# Substitutions in a nanobody against a Cytophagales 2Fe-2S ferredoxin

Target, the 2Fe-2S ferredoxin from Cytophagales: MPTVVIANLQSKSIHCEDKRESLLDILLSATDWMHACGAKGRCTTCKAKILSGMENLTPRTRPEEQYAKLNKLREDERLTCQTIPIGDVTIEVPKETQLPHLTYSK

Starting nanobody: EVQLVESGGGLVQPGGSLTLSCAASGFISSFNVVAWYRQAPGKKRELVAYIYRNGAIGYMKSVKGRFTISRDNAKNSVYLQMNSLRAEDTAVYYCAAKYLDDDVPYWGQGTLVTVSS

Computed backbone of the complex, before any changes:
């Protein structure tokens, strides 16, 4: 069962009970996460920086590849609505999508 | 010091509408995100809607389709248009904002919305 750790949210740890959930759905079960396009891959507001475990995420989708070509998705970033963790991952909330009510760590 | 001031709360019947305003003493366009929260008695404060600096907008599921967040940089304000109001929308509504480079968010004082027959 995959574990998702959010390093800059006080290392919050989320144990995934369903292996077929998107990373975004897993995050939303335990915290608030920005996702302005409603998880359709039409924006980058749901992105996460992958600190470790990139190999444990399903491959980039066509929307992710298009954003990468536009320099709007970095090599170490994934759209959380576009990927499913199949093993442990450690991620970080990008500074540009942090929300006012959450306390982030450095 | 930047201050956020909410207004527009009041008593409204179910199905009614209200517009909340969040006015900033500084430039509202300088915030990376401005968001509306609400807190009903005995409940946790919850995120309602947000508007990101680039214009991207999100809503909590229970208000999507009924509430609309918008920003007017000329009036230095963010608005929450609330339509089809229900009793469960009764809460104190707070405006909050955060700069990209500042770890400390700014909060307004809150404005009460009561939805009752």
């Amino acid at each position: 069962m995959p574990t998702v750790v959010i390093a800059n949210l006080q290392s919050k740890s989320i144990h995934c009970e369903d292996k077929r959930e998107s990373l975004l759905d897993i995050l939303l079960s335990a915290t608030d996460w920005m996702h302005a396009c409603g998880a359709k891959g039409r924006c980058t507001t749901c992105k996460a920086k992958i600190l470790s475990g990139m190999e444990n995420l399903t491959p980039r989708t066509r929307p992710e590849e298009q954003y990468a070509k536009l320099n709007k998705l970095r090599e170490d970033e994934r759209l959380t609505c576009q990927t499913i963790p199949i093993g442990d991952v450690t991620i970080e909330v990008p500074k540009e999508t942090q929300l006012p009510h959450l306390t982030y760590s450095k | 010091e930047v201050q956020l001031v909410e207004s527009g709360g009041g008593l409204v019947q179910p199905g009614g509408s209200l517009t909340l305003s969040c006015a900033a003493s500084g430039f509202i366009s300088s915030f990376n995100v401005v968001a509306w929260y609400r807190q009903a008695p005995g409940k946790k404060r919850e995120l309602v809607a947000y508007i990101y600096r680039n214009g991207a907008i999100g809503y909590m599921k229970s208000v999507k389709g009924r509430f609309t967040i918008s920003r007017d940089n000329a009036k230095n304000s963010v608005y929450l248009q609330m339509n089809s109001l229900r009793a469960e929308d009764t809460a104190v509504y707070y405006c909050a904002a955060k700069y990209l480079d500042d770890d400390v968010p700014y909060w307004g004082q809150g404005t009460l919305v009561t939805v009752s027959s």

The site was made of target loops, chiefly the stretch from Lys95 onward, together with Met34. The nanobody's Val33, Ala96, Lys98 and Pro105 gathered around target Pro100, while framework residues Tyr37, Leu47 and Trp107 met target His101. From CDR2, Tyr50 and Tyr52 covered target Met34.

All structures and binding effects here were computed, and none was measured. Numbering is sequential along each chain, and substitutions are always in the nanobody.

## Ala96→Phe

Ala96→Phe was predicted to be strongly deleterious relative to the starting design. This CDR3 alanine had rested against target Pro100, and the variant could not be placed reliably. There was probably no room for a ring.

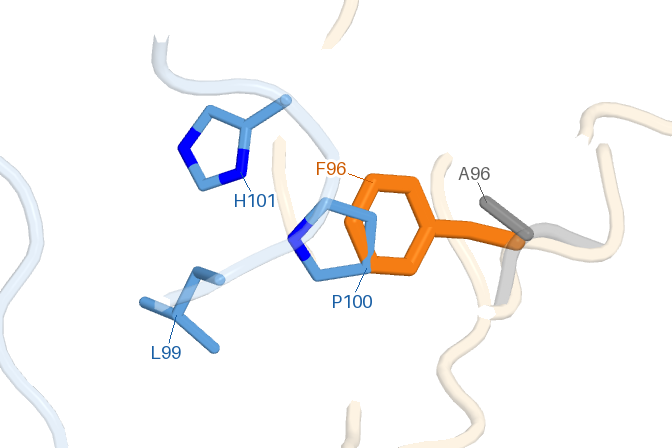
Ala96→Phe laid onto the earlier pose by target Leu99, Pro100 and His101, with the old side chain gray, the new orange and target residues blue. Each close-up shows one of several predicted models, with close polar atoms joined by dashes; some don't hold up in repeat predictions, and the text doesn't count them.

## Tyr50→Asn + Tyr52→Phe + Asp103→Asn

With Tyr50→Asn + Tyr52→Phe + Asp103→Asn, predicted affinity rose, and this variant became the incumbent. In CDR2, Asn50 kept target Leu99 but gave up Met34 and a hydrogen bond to the His35 backbone. Phe52 retained target Met34, Glu96 and Thr97 and added Gln98 and Leu99.

In CDR3, Asp103 had only grazed target Lys106, whereas Asn103 lay against target Tyr104 and hydrogen-bonded to its backbone. Elsewhere, Leu47 lost target Asp32 and Lys98 lost target Pro100. The more hydrophobic ring and the neutral amide may both have helped, but their effects were not separated.

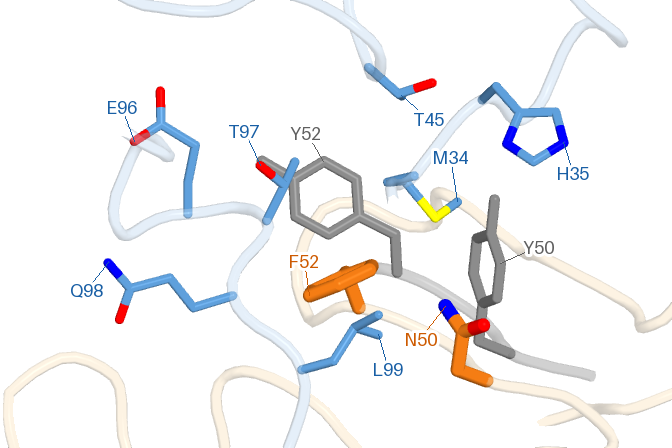
Tyr52→Phe and Tyr50→Asn with target Met34, His35, Thr45 and Glu96 through Leu99.

## Pro105→Gly

Pro105→Gly was predicted to be beneficial and was carried forward. Glycine gave up most of this CDR3 position's contact with target Pro100, and Leu47 lost target His101. However, Lys98 now leaned on target Pro100 and Tyr104, and Asn103 formed a backbone-to-backbone hydrogen bond with that tyrosine. Removing the rigid proline plausibly let the loop settle along the target.

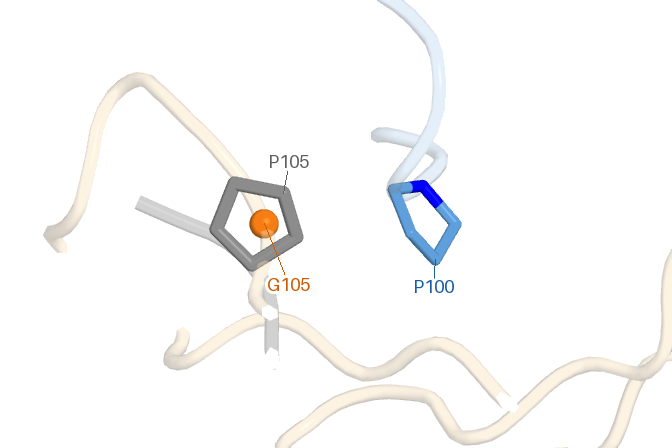
Pro105→Gly beside target Pro100.

## Ala35→Asp

Predicted affinity fell sharply with Ala35→Asp. The CDR1 alanine had touched target Pro100, and no convincing complex emerged without it. Burying a carboxylate against a nonpolar ring would probably be costly.

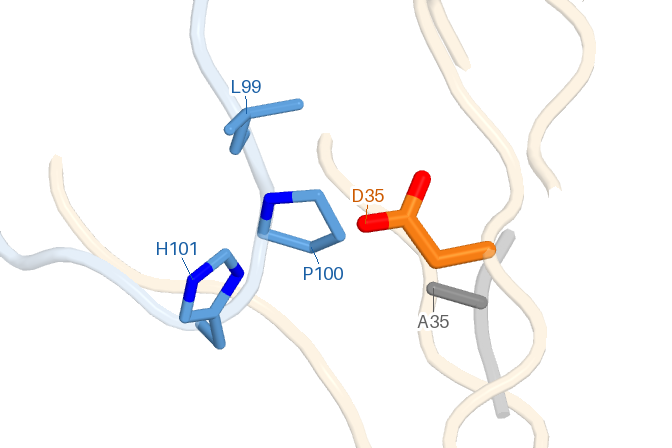
Ala35→Asp near target Leu99, Pro100 and His101.

## Lys98→Thr

Lys98→Thr was predicted to be highly deleterious. This CDR3 lysine had hydrogen-bonded to target Gln98 and lain against it, Pro100 and Tyr104. The variant's placement was uncertain, but a short, branched threonine seems unlikely to span those residues.

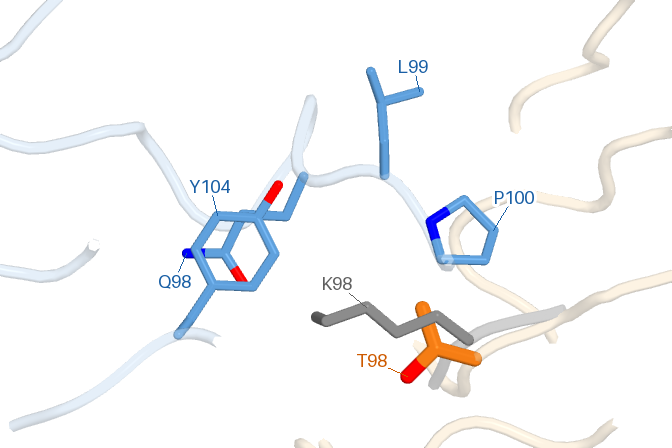
Lys98→Thr laid onto the earlier pose, with target Gln98, Leu99, Pro100 and Tyr104.

## Phe52→Tyr + Asp101→Trp + Asp102→His

Phe52→Tyr + Asp101→Trp + Asp102→His greatly lowered predicted affinity and left no dependable pose. In the incumbent, Phe52 covered the patch around target Met34, Asp101 formed a salt bridge with target Lys95, and Asp102 brushed target Gln98. Tyrosine had been accommodated at 52 in the starting design, so I suspect the CDR3 changes, especially removal of the bridging charge, though none was tested alone.

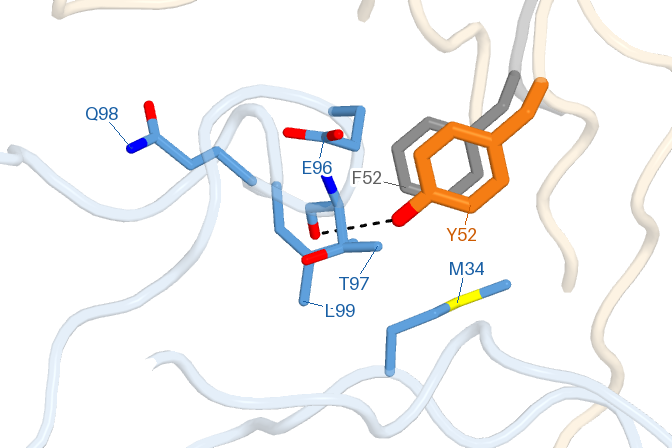
Phe52→Tyr with target Met34 and Glu96 through Leu99.

## Gly58→Asn + Lys98→Leu + Gly105→Met

Together, Gly58→Asn + Lys98→Leu + Gly105→Met were predicted to be strongly deleterious, and the binding mode was unresolved. Gly58 and Gly105 had only skimmed target Met34 and Pro100, respectively. Leucine cannot make lysine's side-chain hydrogen bonds, which may have cost the link to target Gln98, but added bulk at either glycine could also have contributed.

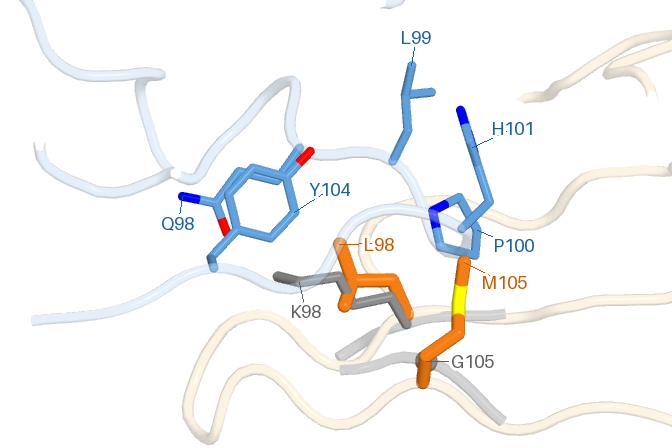
Lys98→Leu and Gly105→Met laid onto the earlier pose, with target Gln98 through His101 and Tyr104.

## Leu100→Arg + Asn103→Phe + Gly105→Pro

For Leu100→Arg + Asn103→Phe + Gly105→Pro, predicted affinity dropped steeply, with no trustworthy complex to inspect. Leu100 had rested on target Lys95 and Glu96, so arginine may have brought like charges together. Phenylalanine might have disturbed the pairing with target Tyr104, and proline reversed an earlier favorable substitution. Their shares of the loss are unknown.

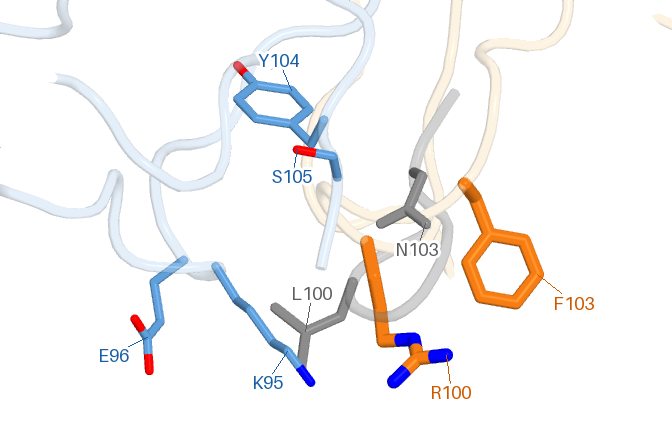
Asn103→Phe and Leu100→Arg laid onto the earlier pose, with target Lys95, Glu96, Tyr104 and Ser105.

## Val33→Gln

Val33→Gln was predicted to be very deleterious. The CDR1 glutamine kept valine's contact with target Pro100 and added a hydrogen bond to the target Gln98 backbone, while Trp107 also reached Pro100. But Ala35, Leu47 and Phe52 lost target Pro100, Leu99 and Glu96, respectively. The longer, polar side chain apparently unsettled its neighbors more than the new bond could repay.

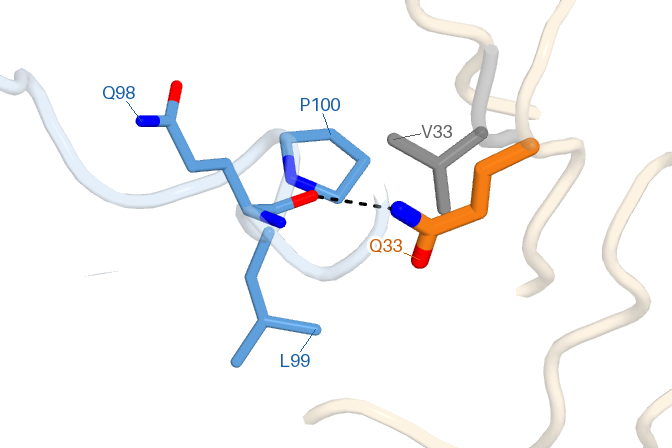
Val33→Gln with target Gln98, Leu99 and Pro100.

## Leu100→Thr

Predicted affinity fell with Leu100→Thr. Leucine had reached from CDR3 to target Lys95 and Glu96, whereas threonine met only Lys95. It probably offered less nonpolar surface to the aliphatic stems of these charged residues.

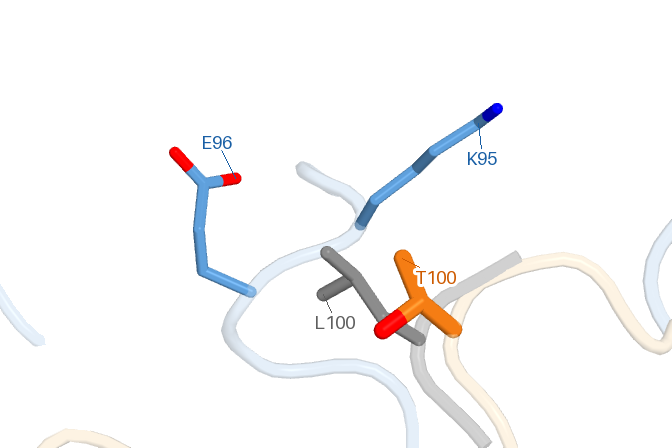
Leu100→Thr beside target Lys95 and Glu96.

## Val104→Tyr

Val104→Tyr was predicted to be neutral, and the incumbent stayed. The CDR3 valine had contacted target Thr103, while the new ring only grazed target Leu102, suggesting that little depended on this side chain.

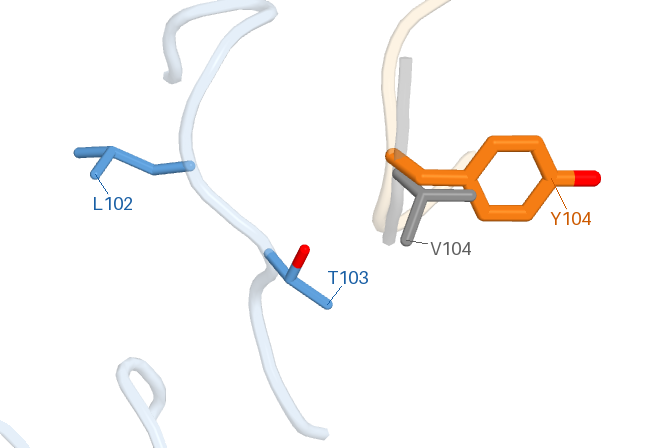
Val104→Tyr near target Leu102 and Thr103.

## Phe52→Leu

Phe52→Leu lowered predicted affinity. The ring had covered target Met34, Glu96, Thr97 and Leu99, but leucine retained only Met34, and Ala35 also lost target Pro100. A broad aromatic face seems better able to bridge the two target loops.

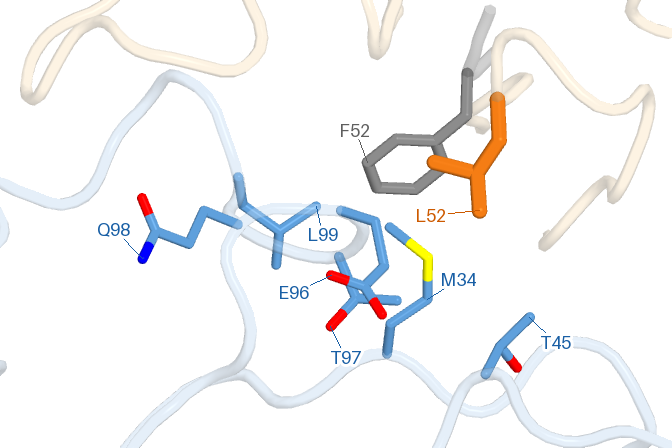
Phe52→Leu with target Met34, Thr45 and Glu96 through Leu99.

## Ala56→Val

Ala56→Val was predicted to be beneficial and joined the incumbent. This CDR2 alanine had made glancing contact with target Met34 and Thr45, and valine merely brushed Thr45. The contacts did not explain the gain.

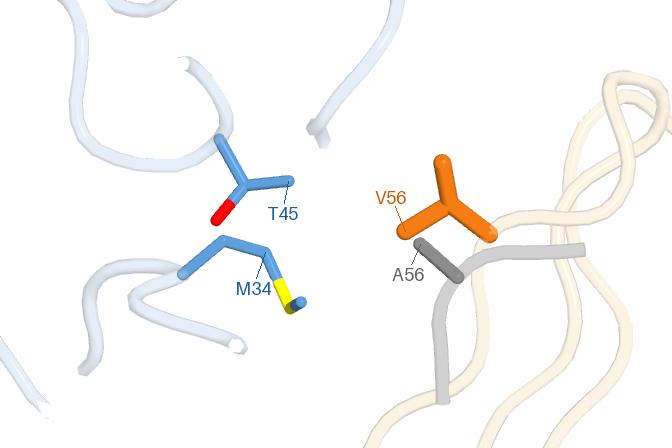
Ala56→Val near target Met34 and Thr45.

## Ala96→Leu

Ala96→Leu caused a large fall in predicted affinity. Alanine had fitted against target Pro100, and leucine, like phenylalanine, gave no credible pose. Both results suggest a space too tight for a large side chain, even a hydrophobic one.

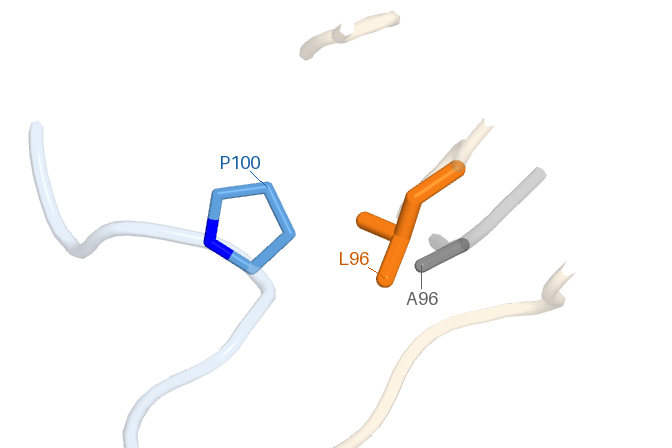
Ala96→Leu beside target Pro100.

## Val33→Trp

Val33→Trp was predicted to be severely deleterious. Valine had sat against target Pro100, and with tryptophan the nanobody had no well-defined position. Taken with the glutamine variant, this suggests that position 33 needed a compact side chain.

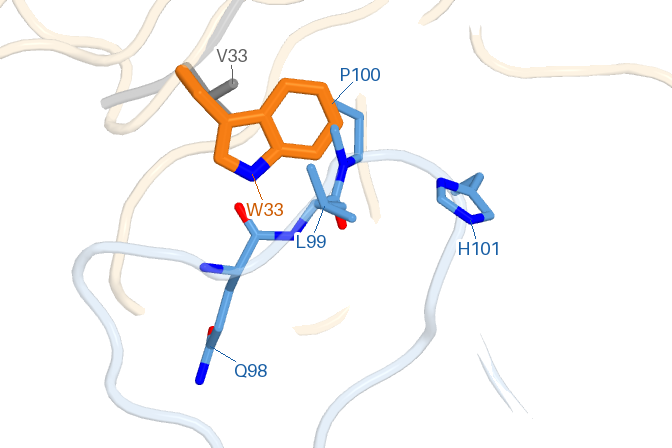
Val33→Trp laid onto the earlier pose, with target Gln98 through His101.

## Lys98→Gln

With Lys98→Gln, predicted affinity fell far below the incumbent's. The nanobody adopted a different pose, in which the new glutamine hydrogen-bonded to target Thr44 and touched Thr45, in place of lysine's contacts with target Gln98, Pro100 and Tyr104. Polarity alone apparently could not replace lysine's reach or charge.

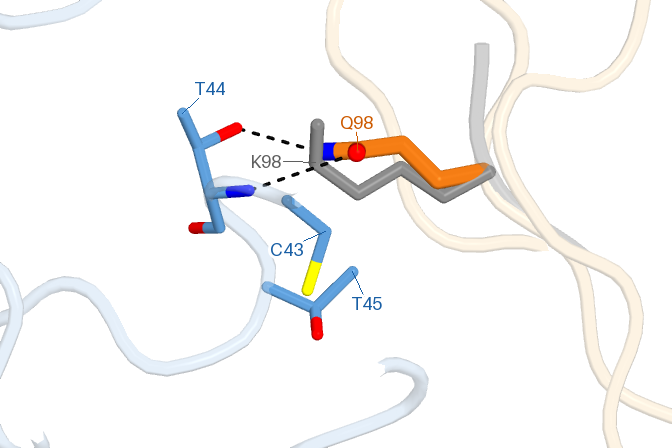
Lys98→Gln, with the old binder laid onto the new pose, by target Cys43, Thr44 and Thr45.

## Phe52→Asn

Phe52→Asn was predicted to be strongly deleterious. Phenylalanine had lain across target Met34, Glu96 and Thr97, and the variant found no reliable placement. Asparagine lacks both the ring's breadth and leucine's hydrophobicity, which may explain the larger loss.

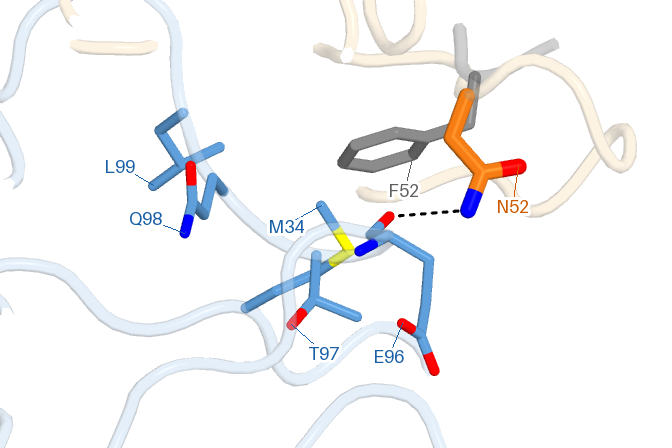
Phe52→Asn with target Met34 and Glu96 through Leu99.

## Phe52→Ile

Phe52→Ile reduced predicted affinity. Like leucine, isoleucine kept target Met34 but lost Glu96 and Thr97. Asn32 gained packing against target Glu96, while Ala35 lost target Pro100. Hydrophobicity again seemed only a partial substitute for the ring.

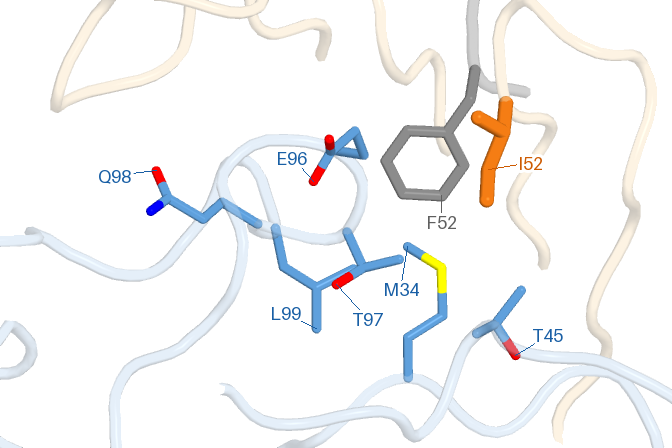
Phe52→Ile with target Met34, Thr45 and Glu96 through Leu99.

## Val56→Ala + Leu100→Ile + Asp102→Glu

Val56→Ala + Leu100→Ile + Asp102→Glu was predicted to be deleterious. The contacts offered no explanation: Ile100 still met target Lys95, while Ala56 and Glu102 grazed target Thr45 and Gln98 as their predecessors had. Undoing the favorable valine probably contributed, though the other substitutions may have too.

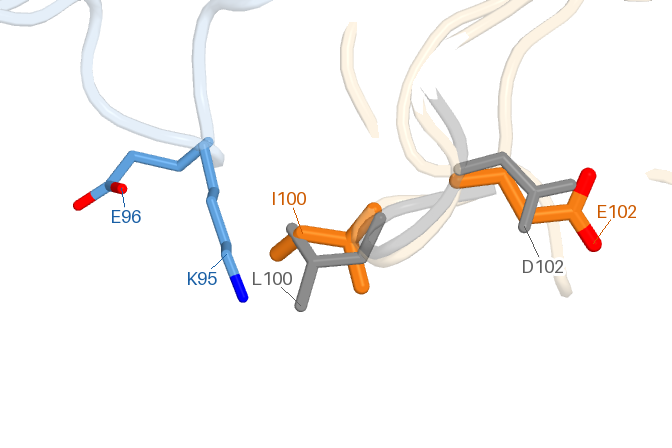
Leu100→Ile and Asp102→Glu near target Lys95 and Glu96.

## The final design and what the target wants

The best design overall: EVQLVESGGGLVQPGGSLTLSCAASGFISSFNVVAWYRQAPGKKRELVANIFRNGVIGYMKSVKGRFTISRDNAKNSVYLQMNSLRAEDTAVYYCAAKYLDDNVGYWGQGTLVTVSS

It carried Tyr50→Asn + Tyr52→Phe + Ala56→Val + Asp103→Asn + Pro105→Gly. Its predicted affinity was far above that of the starting nanobody, and its interface was modelled with confidence.

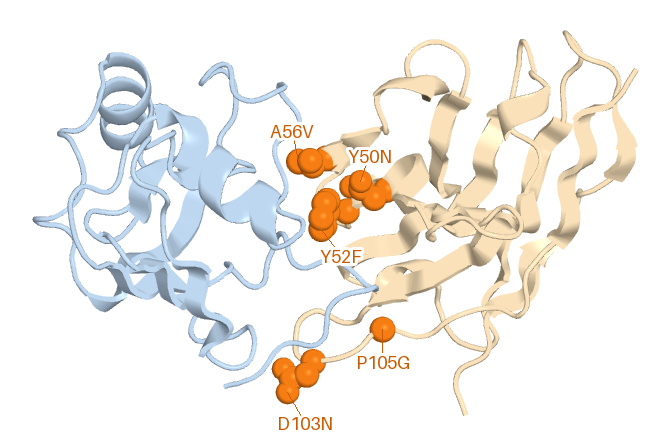
The final complex, with the target pale blue, the nanobody pale orange and side chains that differ from the start as orange spheres.

The predictions favored a close fit around target Pro100, made by the small nonpolar side chains of Val33, Ala35 and Ala96. Beside them, Tyr37 and Trp107 held target His101, although neither was varied. Position 98 did best as lysine, reaching target Gln98, Pro100 and Tyr104, and position 52 as phenylalanine, linking target Met34 to Glu96 and Thr97.

In CDR3, the models preferred flexible glycine at 105 and hydrophobic leucine at 100. Asp101's salt bridge to target Lys95 and Asn103's backbone pairing with target Tyr104 look worth keeping, though neither residue was changed alone. Valine was favored at 56 for no evident structural reason, and nanobody position 104 tolerated tyrosine.

The predictions argued against bulk or added polarity at 33, 35 and 96, against shorter, uncharged replacements for Lys98, and against giving up the aromatic ring at 52.